# An antibody Fv against a TlpA family protein disulfide reductase

The surface covered by this antibody combined a strand rich in hydrophobic residues, the loops around it, and a helix carrying polar and charged side chains. It belonged to a TlpA family protein disulfide reductase from Sphingobacterium, of which the sequence below may be one domain. No binding measurements entered this account; every structure and outcome was a prediction.

Target sequence: MLEFWYLGCAPCREDHKKMKLISKSLKDKKVEVIGLSTDENILEWQKYLRNNEYDWTNYVVPETNTLLNDLKISSYPSYFLIDSNYNFIGVFANINQFQYDFLDKLK

Starting Fv: VH: EVQLQESGPSLVKPSQTLSLTCSVTGDSVTSDPWSWIRKFPGNKLEYMGYINTSGGTYYHPSLKSRISITRDTSKNQHYLQLSSVTTEDTATYYCANRLFEYWGEGTLVTVSA VL: DIVLTQSPATLSVTPGDSVSLSCRASQSVGWQLHWYQQKSHESPRLLIKYAFIRNSGIPSRFSGSGSGTDFTLSINSVETEDFGMYFCQQRNELPQTFGGGTKLEIK

Predicted starting complex, target first:
Amino acid sequence: MLEFWYLGCAPCREDHKKMKLISKSLKDKKVEVIGLSTDENILEWQKYLRNNEYDWTNYVVPETNTLLNDLKISSYPSYFLIDSNYNFIGVFANINQFQYDFLDKLK
Amino acid sequence: EVQLQESGPSLVKPSQTLSLTCSVTGDSVTSDPWSWIRKFPGNKLEYMGYINTSGGTYYHPSLKSRISITRDTSKNQHYLQLSSVTTEDTATYYCANRLFEYWGEGTLVTVSA
Amino acid sequence: DIVLTQSPATLSVTPGDSVSLSCRASQSVGWQLHWYQQKSHESPRLLIKYAFIRNSGIPSRFSGSGSGTDFTLSINSVETEDFGMYFCQQRNELPQTFGGGTKLEIK
């Protein structure tokens, strides 16, 4: 699952707390989270992730990146669920929608 | 494959309780949240509520005083009860899974004296 | 409750025409906008989920676009089997709501 976020986004930071709480469910159901942040201050971005022990994969992506433009990301956070063949299977405005529409359905 | 089938009386008198059954095949009644939806004459769709995998329920606020959604895991069925019906409750009633990927065939219920 | 307004109410076309159906939300629903087809005496059929993702088995002539409040269902080269009712649905907040529908009919 791709999570688009930035450090100044309060809803993003609230979702990270919930993502940490459900981390066992994510692992058990083989959902990999990849955070994609538009932050330019890499040191503050790294400090935030380290200090909160958010240990899922994270990258910084420039706002000029074609992925952001092609997906027309207009609000944060945004979550894009993809399968192993890179097909989109869901899009969510927050982690609770993902949990409810997809994660809780997996058995 | 998952299949849903509604059953129950097609005619109900005003002030009575409407009772419908949704039978699920190809999946467990506890494996997905299940919803009830109705379609009024004139093609208006109304979401009624759901029962989730833990047995917790949600009801549309306009129906909350009259609606009950329950399940029987041994029969793999969901149930809709709507009390104190009026002619305005005349509709086709559907059951569906939470993401509305699977719908039952629908059952027309007419409320008439 | 979030009101979904579909337009036009009726759309008369000839097979082979390309058409667009509109759904407008009274407040933002993010990506939680889904499209259904319902033919006479049939149950609704999920066409497009999360505004732009085709459901499994849906022909490629169907596509969805939009986010937030303004959404479009497009049908390229309408076939005779496509005539019927089309509904949009939001699942961004409870109660979930449906649009009033657009009837696609033969001219």

HC and LC mark the antibody's heavy and light chains, each numbered sequentially, and residues without either prefix belong to the target. At the start, LC loops covered the stretch from Phe88 to Phe92, while both chains reached the helix between Gln97 and Lys105. Each candidate was compared with the parent sequence, meaning the best design up to that point.

## LC Tyr50Ile

LC Tyr50Ile was predicted to be severely damaging. In CDR-L2, the tyrosine had lain against Gly90, Val91 and Phe92 while hydrogen bonding to Asp101. Isoleucine offers neither a flat ring nor a hydroxyl, which may explain why no reliable binding pose emerged.

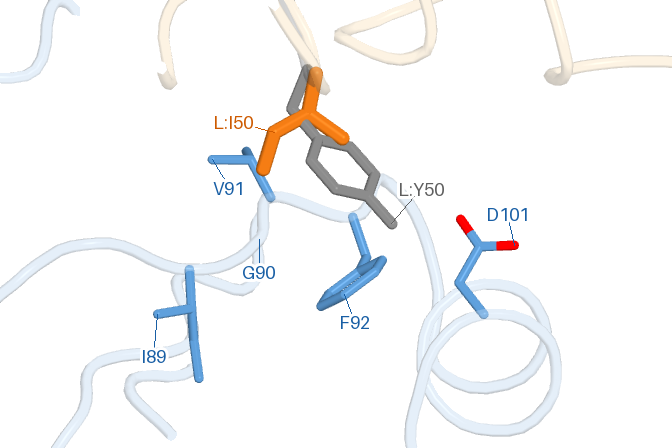
LC Tyr50Ile is overlaid on the earlier pose near Gly90, Val91, Phe92 and Asp101, with the old side chain gray, the new one orange and target residues blue. Throughout, dashed lines are the polar contacts of just the one model drawn; the text follows the consensus of the predictions, so the two can differ.

## LC Gly30His

LC Gly30His brought a predicted gain and became the parent sequence. Glycine at this CDR-L1 position had made no lasting contact, whereas histidine rested against Ala93. The added ring probably made use of an uncovered patch of target loop.

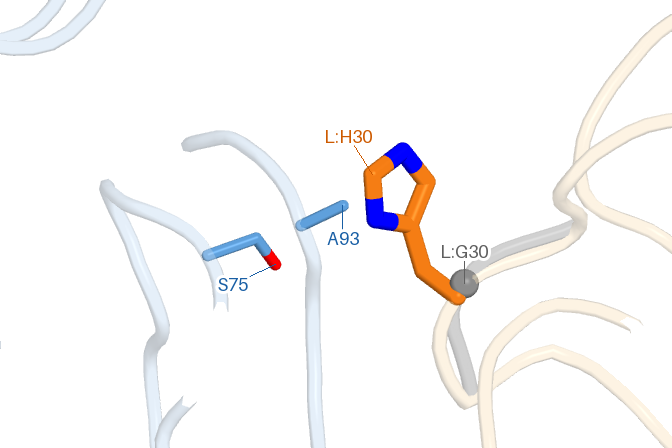
LC Gly30His is shown with Ser75 and Ala93.

## HC Arg98Ile + LC Phe52Ile

The candidate HC Arg98Ile + LC Phe52Ile was inferior by the score. HC Arg98, in CDR-H3, had hydrogen bonded to the Tyr100 backbone and leaned on Tyr100, Asp101 and Lys105; isoleucine met only Leu106. In CDR-L2, LC Phe52 had covered Phe80, Phe88 and Val91, of which its replacement kept just Val91. Neighboring LC residues picked up contacts with Ile89 and Val91, apparently too little to compensate. Either swap could have caused the loss.

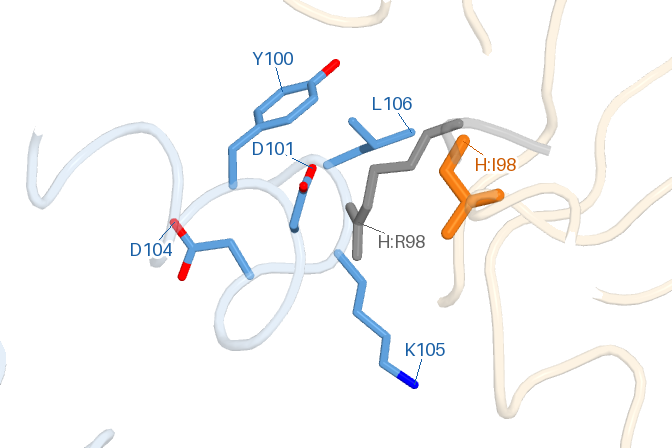
HC Arg98Ile is shown with Tyr100, Asp101, Lys105 and Leu106.

## HC Thr53Ile + LC Trp31Arg

HC Thr53Ile + LC Trp31Arg was predicted to be advantageous, and both swaps were carried forward. In CDR-L1, tryptophan had covered Phe80 and Val91. Arginine kept the Val91 contact and hydrogen bonded to the backbone of Leu71 and Lys72, as its long stem and polar tip allow. LC Gln32 exchanged a hydrogen bond to Asp101 for one to the Val91 backbone. In CDR-H2, HC position 53 went from grazing Lys107 to grazing Asp104. The gain could not be assigned to either swap alone.

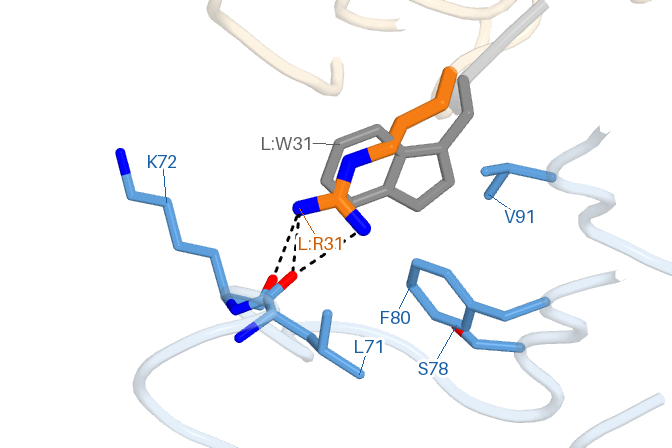
LC Trp31Arg is shown with Leu71, Lys72, Phe80 and Val91.

## HC Asn52Asp

HC Asn52Asp was predicted to be tolerated, with essentially no change, so the parent sequence stayed. Neither residue made steady contact from this CDR-H2 position, and the added negative charge seemed to have no partner on the target.

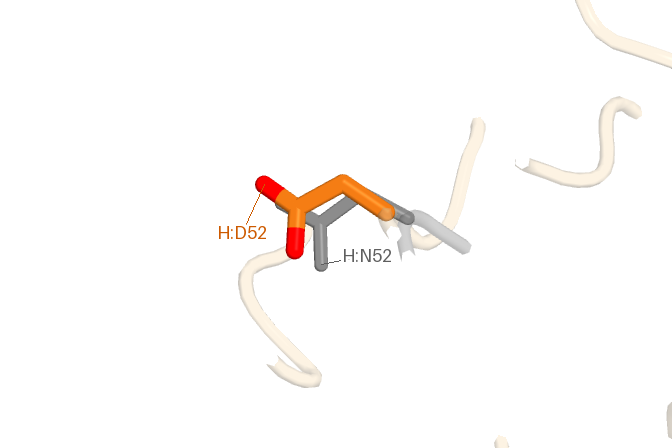
HC Asn52Asp is shown with no target residue close enough to draw.

## HC Arg98Trp + HC Glu101Tyr

A predicted loss followed HC Arg98Trp + HC Glu101Tyr. The arginine had hydrogen bonded to the backbone of Tyr100 and Asp101 and lain against both residues and Lys105. Tryptophan managed only a hydrogen bond to Asp101. Tyrosine gave up the salt bridge from HC Glu101 to Lys105, although HC Asp32 formed one with that lysine. Together, the neutral rings appeared to suit this charged helix less well than the charged side chains they replaced.

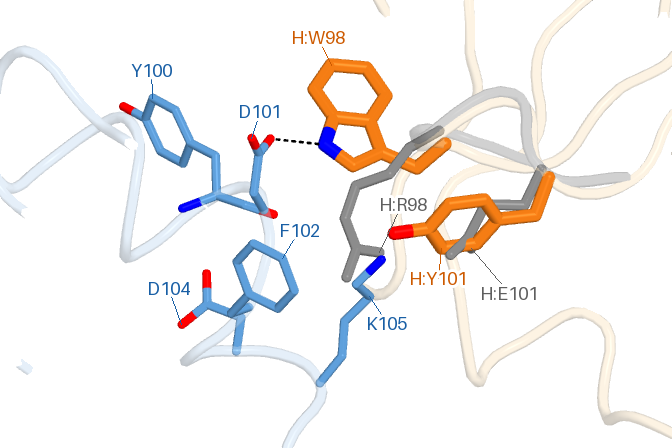
HC Arg98Trp + HC Glu101Tyr is shown with Tyr100, Asp101 and Lys105.

## HC Pro33Thr + LC Asn55His

HC Pro33Thr + LC Asn55His was superior by the score and became the parent sequence. Neither position, in CDR-H1 and CDR-L2 respectively, held a steady target contact before or after. Elsewhere, HC Arg98 gained a salt bridge to Asp101. An indirect adjustment of the loops was plausible, but the contacts did not reveal which swap mattered or how.

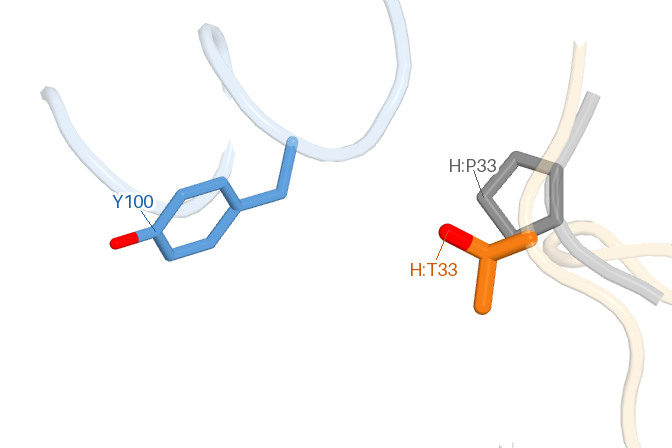
HC Pro33Thr is shown with Tyr100.

## HC Ile53His

HC Ile53His was predicted to be damaging. In the current parent sequence, isoleucine sat against both Asp104 and Lys105, while histidine retained only Asp104. Charged residues also have nonpolar carbon stems, and the branched hydrocarbon may have fitted these better than a polar ring did.

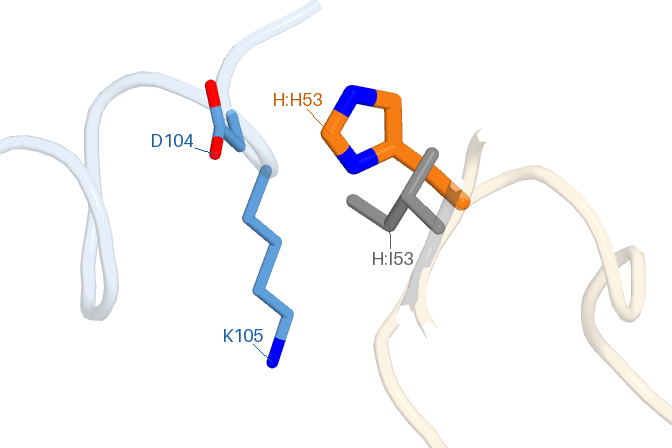
HC Ile53His is shown with Asp104 and Lys105.

## LC Gln32Asn

LC Gln32Asn produced a large predicted loss. From CDR-L1, glutamine had hydrogen bonded to the Val91 backbone and to Gln97, against which it also rested. Asparagine merely brushed Gln97. It carries the same amide on a side chain one carbon shorter, so reach was the likely problem.

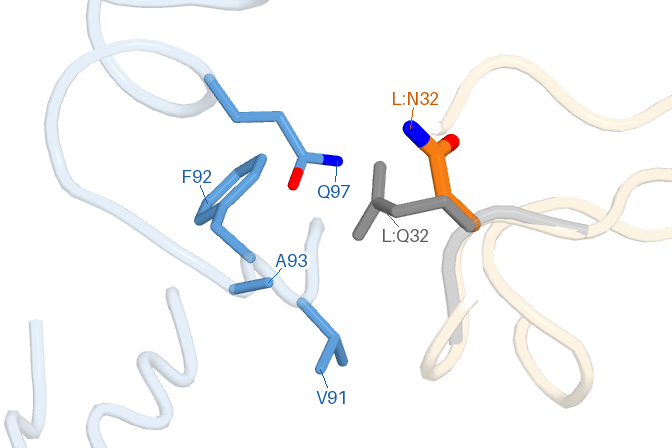
LC Gln32Asn is shown with Val91, Phe92, Ala93 and Gln97.

## HC Asp32Glu + LC Tyr50Lys

HC Asp32Glu + LC Tyr50Lys was far inferior by the score, and no dependable pose was found. HC Asp32, in CDR-H1, had paired with Lys105. LC Tyr50 had bonded to Asp101 and covered Gly90, Val91, Phe92 and now Phe102. Lysine could in principle pair with Asp101, but has no ring for that hydrophobic patch. The earlier isoleucine result made the loss of tyrosine the likelier cause, without clearing the longer acid.

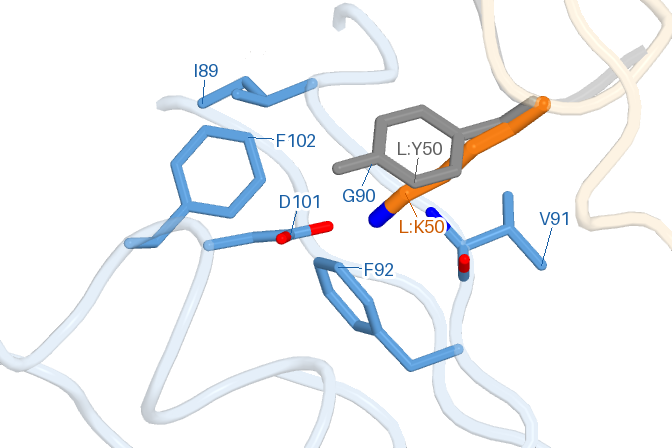
LC Tyr50Lys is overlaid on the earlier pose near Val91, Phe92, Asp101 and Phe102.

## HC Arg98Lys + LC Arg91Phe

The prediction for HC Arg98Lys + LC Arg91Phe was a steep loss. Lysine preserved the salt bridge to Asp101 and the contact with Tyr100, though not the backbone hydrogen bond. In CDR-L3, phenylalanine hardly reached Asp101, with which LC Arg91 had formed another salt bridge. LC Gln32 also lost both hydrogen bonds, and LC Tyr50 lost Phe102. Removing a positive charge beside Asp101 may have unsettled the surrounding network, although neither swap was tested alone.

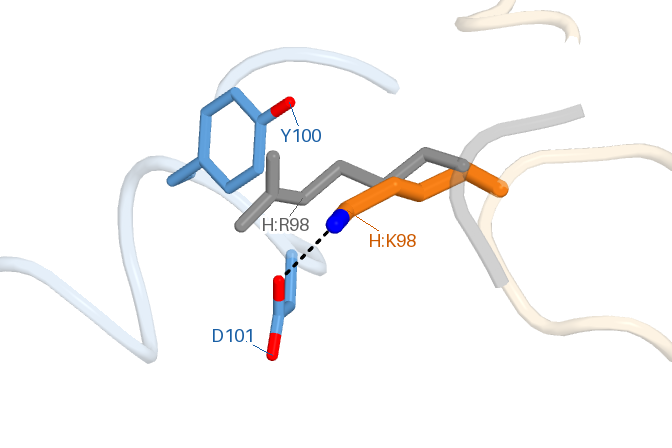
HC Arg98Lys is shown with Tyr100 and Asp101.

## HC Glu101Arg + LC Phe52Arg

HC Glu101Arg + LC Phe52Arg was predicted to be highly damaging. The parent sequence had paired HC Glu101 with Lys105 and set LC Phe52 against Phe88 and Val91. This candidate had no trustworthy pose, so new contacts could not be read. Chemically, one swap put a positive charge where a lysine had been the partner, and the other brought charge to a hydrophobic patch; either could have been responsible.

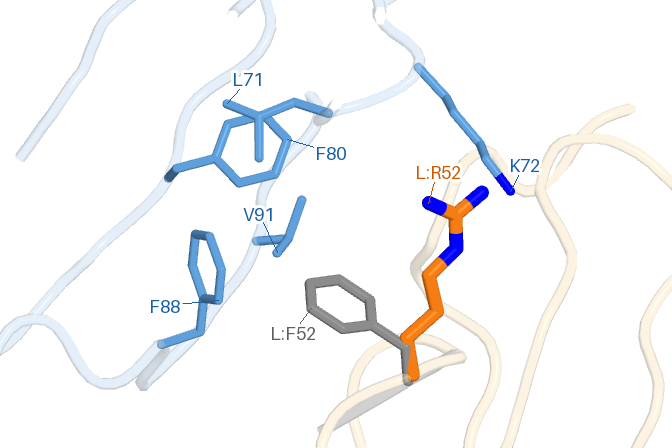
LC Phe52Arg is overlaid on the earlier pose near Phe80, Phe88 and Val91.

## HC Ser31Gly + HC Ile53Ala

By the score, HC Ser31Gly + HC Ile53Ala was inferior. HC position 31, in CDR-H1, only traded a glancing contact with Lys105 for one with Lys107. Alanine lost the hold that isoleucine had on Asp104 and Lys105. Its small size was the more obvious explanation, though glycine could also have loosened its loop.

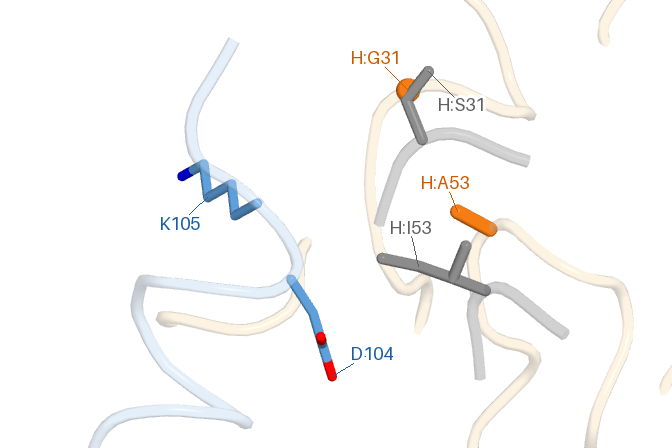
HC Ser31Gly + HC Ile53Ala is shown with Asp104 and Lys105.

## HC Ile53Asn

HC Ile53Asn gave a predicted loss. Asparagine only skimmed Asp104 and left Lys105. HC Arg98 lost its salt bridge to Asp101 while still touching that residue, and HC Tyr50 came against Tyr100. Taken with histidine and alanine, this suggested that HC position 53 benefited from nonpolar bulk despite its charged neighbors.

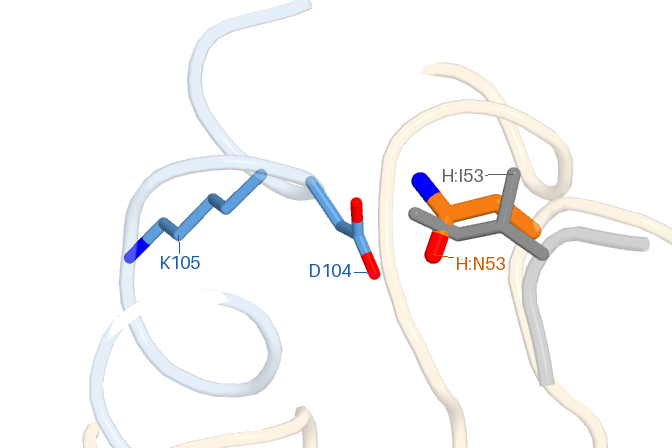
HC Ile53Asn is shown with Asp104 and Lys105.

## LC Tyr50Ser + LC Phe52Trp

LC Tyr50Ser + LC Phe52Trp came out far inferior by the score, with no credible pose. The two original rings had together covered Phe88, Gly90, Val91, Phe92 and Phe102. Serine keeps a hydroxyl but lacks the ring, and probably the reach to Asp101, while tryptophan may have crowded its site. The result matched the other replacements of LC Tyr50 and so said little about tryptophan itself.

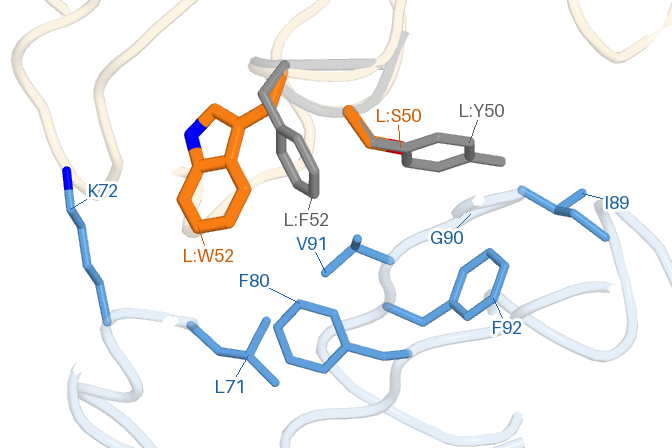
LC Tyr50Ser + LC Phe52Trp is overlaid on the earlier pose near Phe80, Gly90, Val91 and Phe92.

## LC Arg31Phe

LC Arg31Phe was predicted to be tolerated, finishing about level with the parent sequence, which was retained. Phenylalanine kept the Val91 contact but lost the backbone hydrogen bonds to Leu71 and Lys72. Meanwhile, LC His30 gained a hydrogen bond to Ser78 and a contact with Phe92. Either the arginine's bonds contributed little or the new contacts offset their loss.

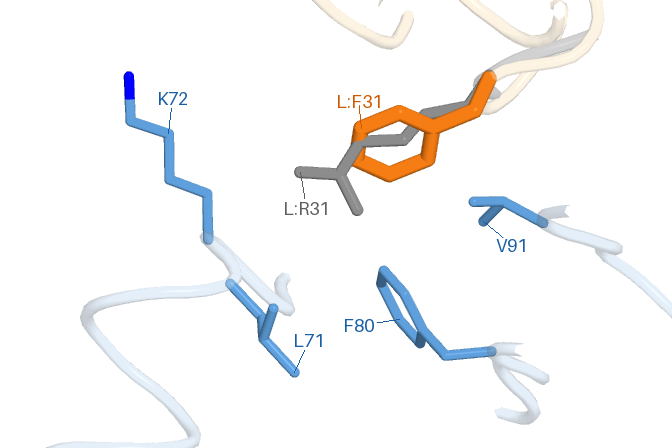
LC Arg31Phe is shown with Leu71, Lys72, Phe80 and Val91.

## LC His30Trp + LC Ile53Val

LC His30Trp + LC Ile53Val led to a large predicted loss. Tryptophan kept the Ala93 contact, added Val91 and Phe92, and hydrogen bonded to Ser75. In CDR-L2, valine kept Phe88 and Ile89 but no longer reached Gly90. Elsewhere, LC Tyr50 lost Phe102, LC Arg91 its salt bridge to Asp101, and LC Asn92 its hydrogen bond to Gln97. Either swap may have shifted the light chain, so that local additions came at the expense of the helix contacts.

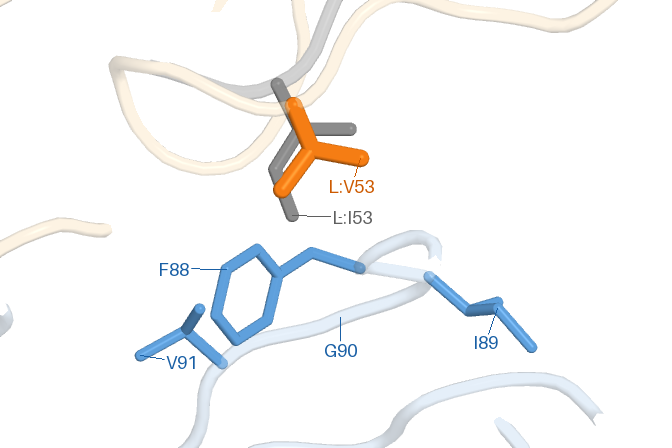
LC Ile53Val is shown with Phe88, Ile89, Gly90 and Val91.

## The best design and what the target favors

The best design was the seventh candidate, which carried HC Pro33Thr + HC Thr53Ile + LC Gly30His + LC Trp31Arg + LC Asn55His. It was far superior to the start by the score, and its interface was predicted with confidence.

Final Fv: VH: EVQLQESGPSLVKPSQTLSLTCSVTGDSVTSDTWSWIRKFPGNKLEYMGYINISGGTYYHPSLKSRISITRDTSKNQHYLQLSSVTTEDTATYYCANRLFEYWGEGTLVTVSA VL: DIVLTQSPATLSVTPGDSVSLSCRASQSVHRQLHWYQQKSHESPRLLIKYAFIRHSGIPSRFSGSGSGTDFTLSINSVETEDFGMYFCQQRNELPQTFGGGTKLEIK

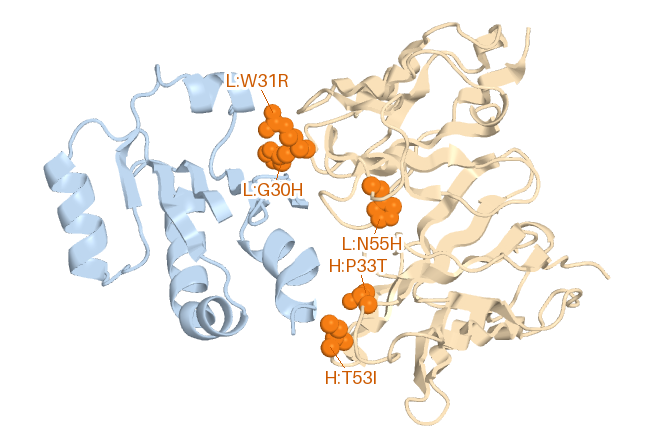
The final complex is shown with the target pale blue, the binder pale orange and side chains that differ from the start as orange spheres.

Over the stretch from Phe88 to Phe92, the predictions favored aromatic and hydrophobic cover. Every candidate lacking LC Tyr50, with its ring on the strand and its hydroxyl at Asp101, lost a reliable pose. LC Phe52 and LC Ile53 completed that cover, although they were changed only alongside other swaps. Nearby, histidine was preferred to glycine at LC position 30, and LC position 31 accepted arginine or phenylalanine against Val91.

Along the helix, the predictions favored matched charge and sufficient reach. LC Gln32 linked the Val91 backbone to Gln97, which LC Asn92 also bonded. Asp101 paired with HC Arg98 and LC Arg91, with HC Leu99 against it, while Lys105 paired with HC Asp32 and HC Glu101. Support for these charges came from combined swaps. At HC position 53, isoleucine was favored against Asp104 and Lys105.

The predictions argued against replacing LC Tyr50, shortening LC Gln32, making HC position 53 small or polar, removing or reversing the charges facing Asp101 and Lys105, and adding peripheral contacts at the cost of central ones.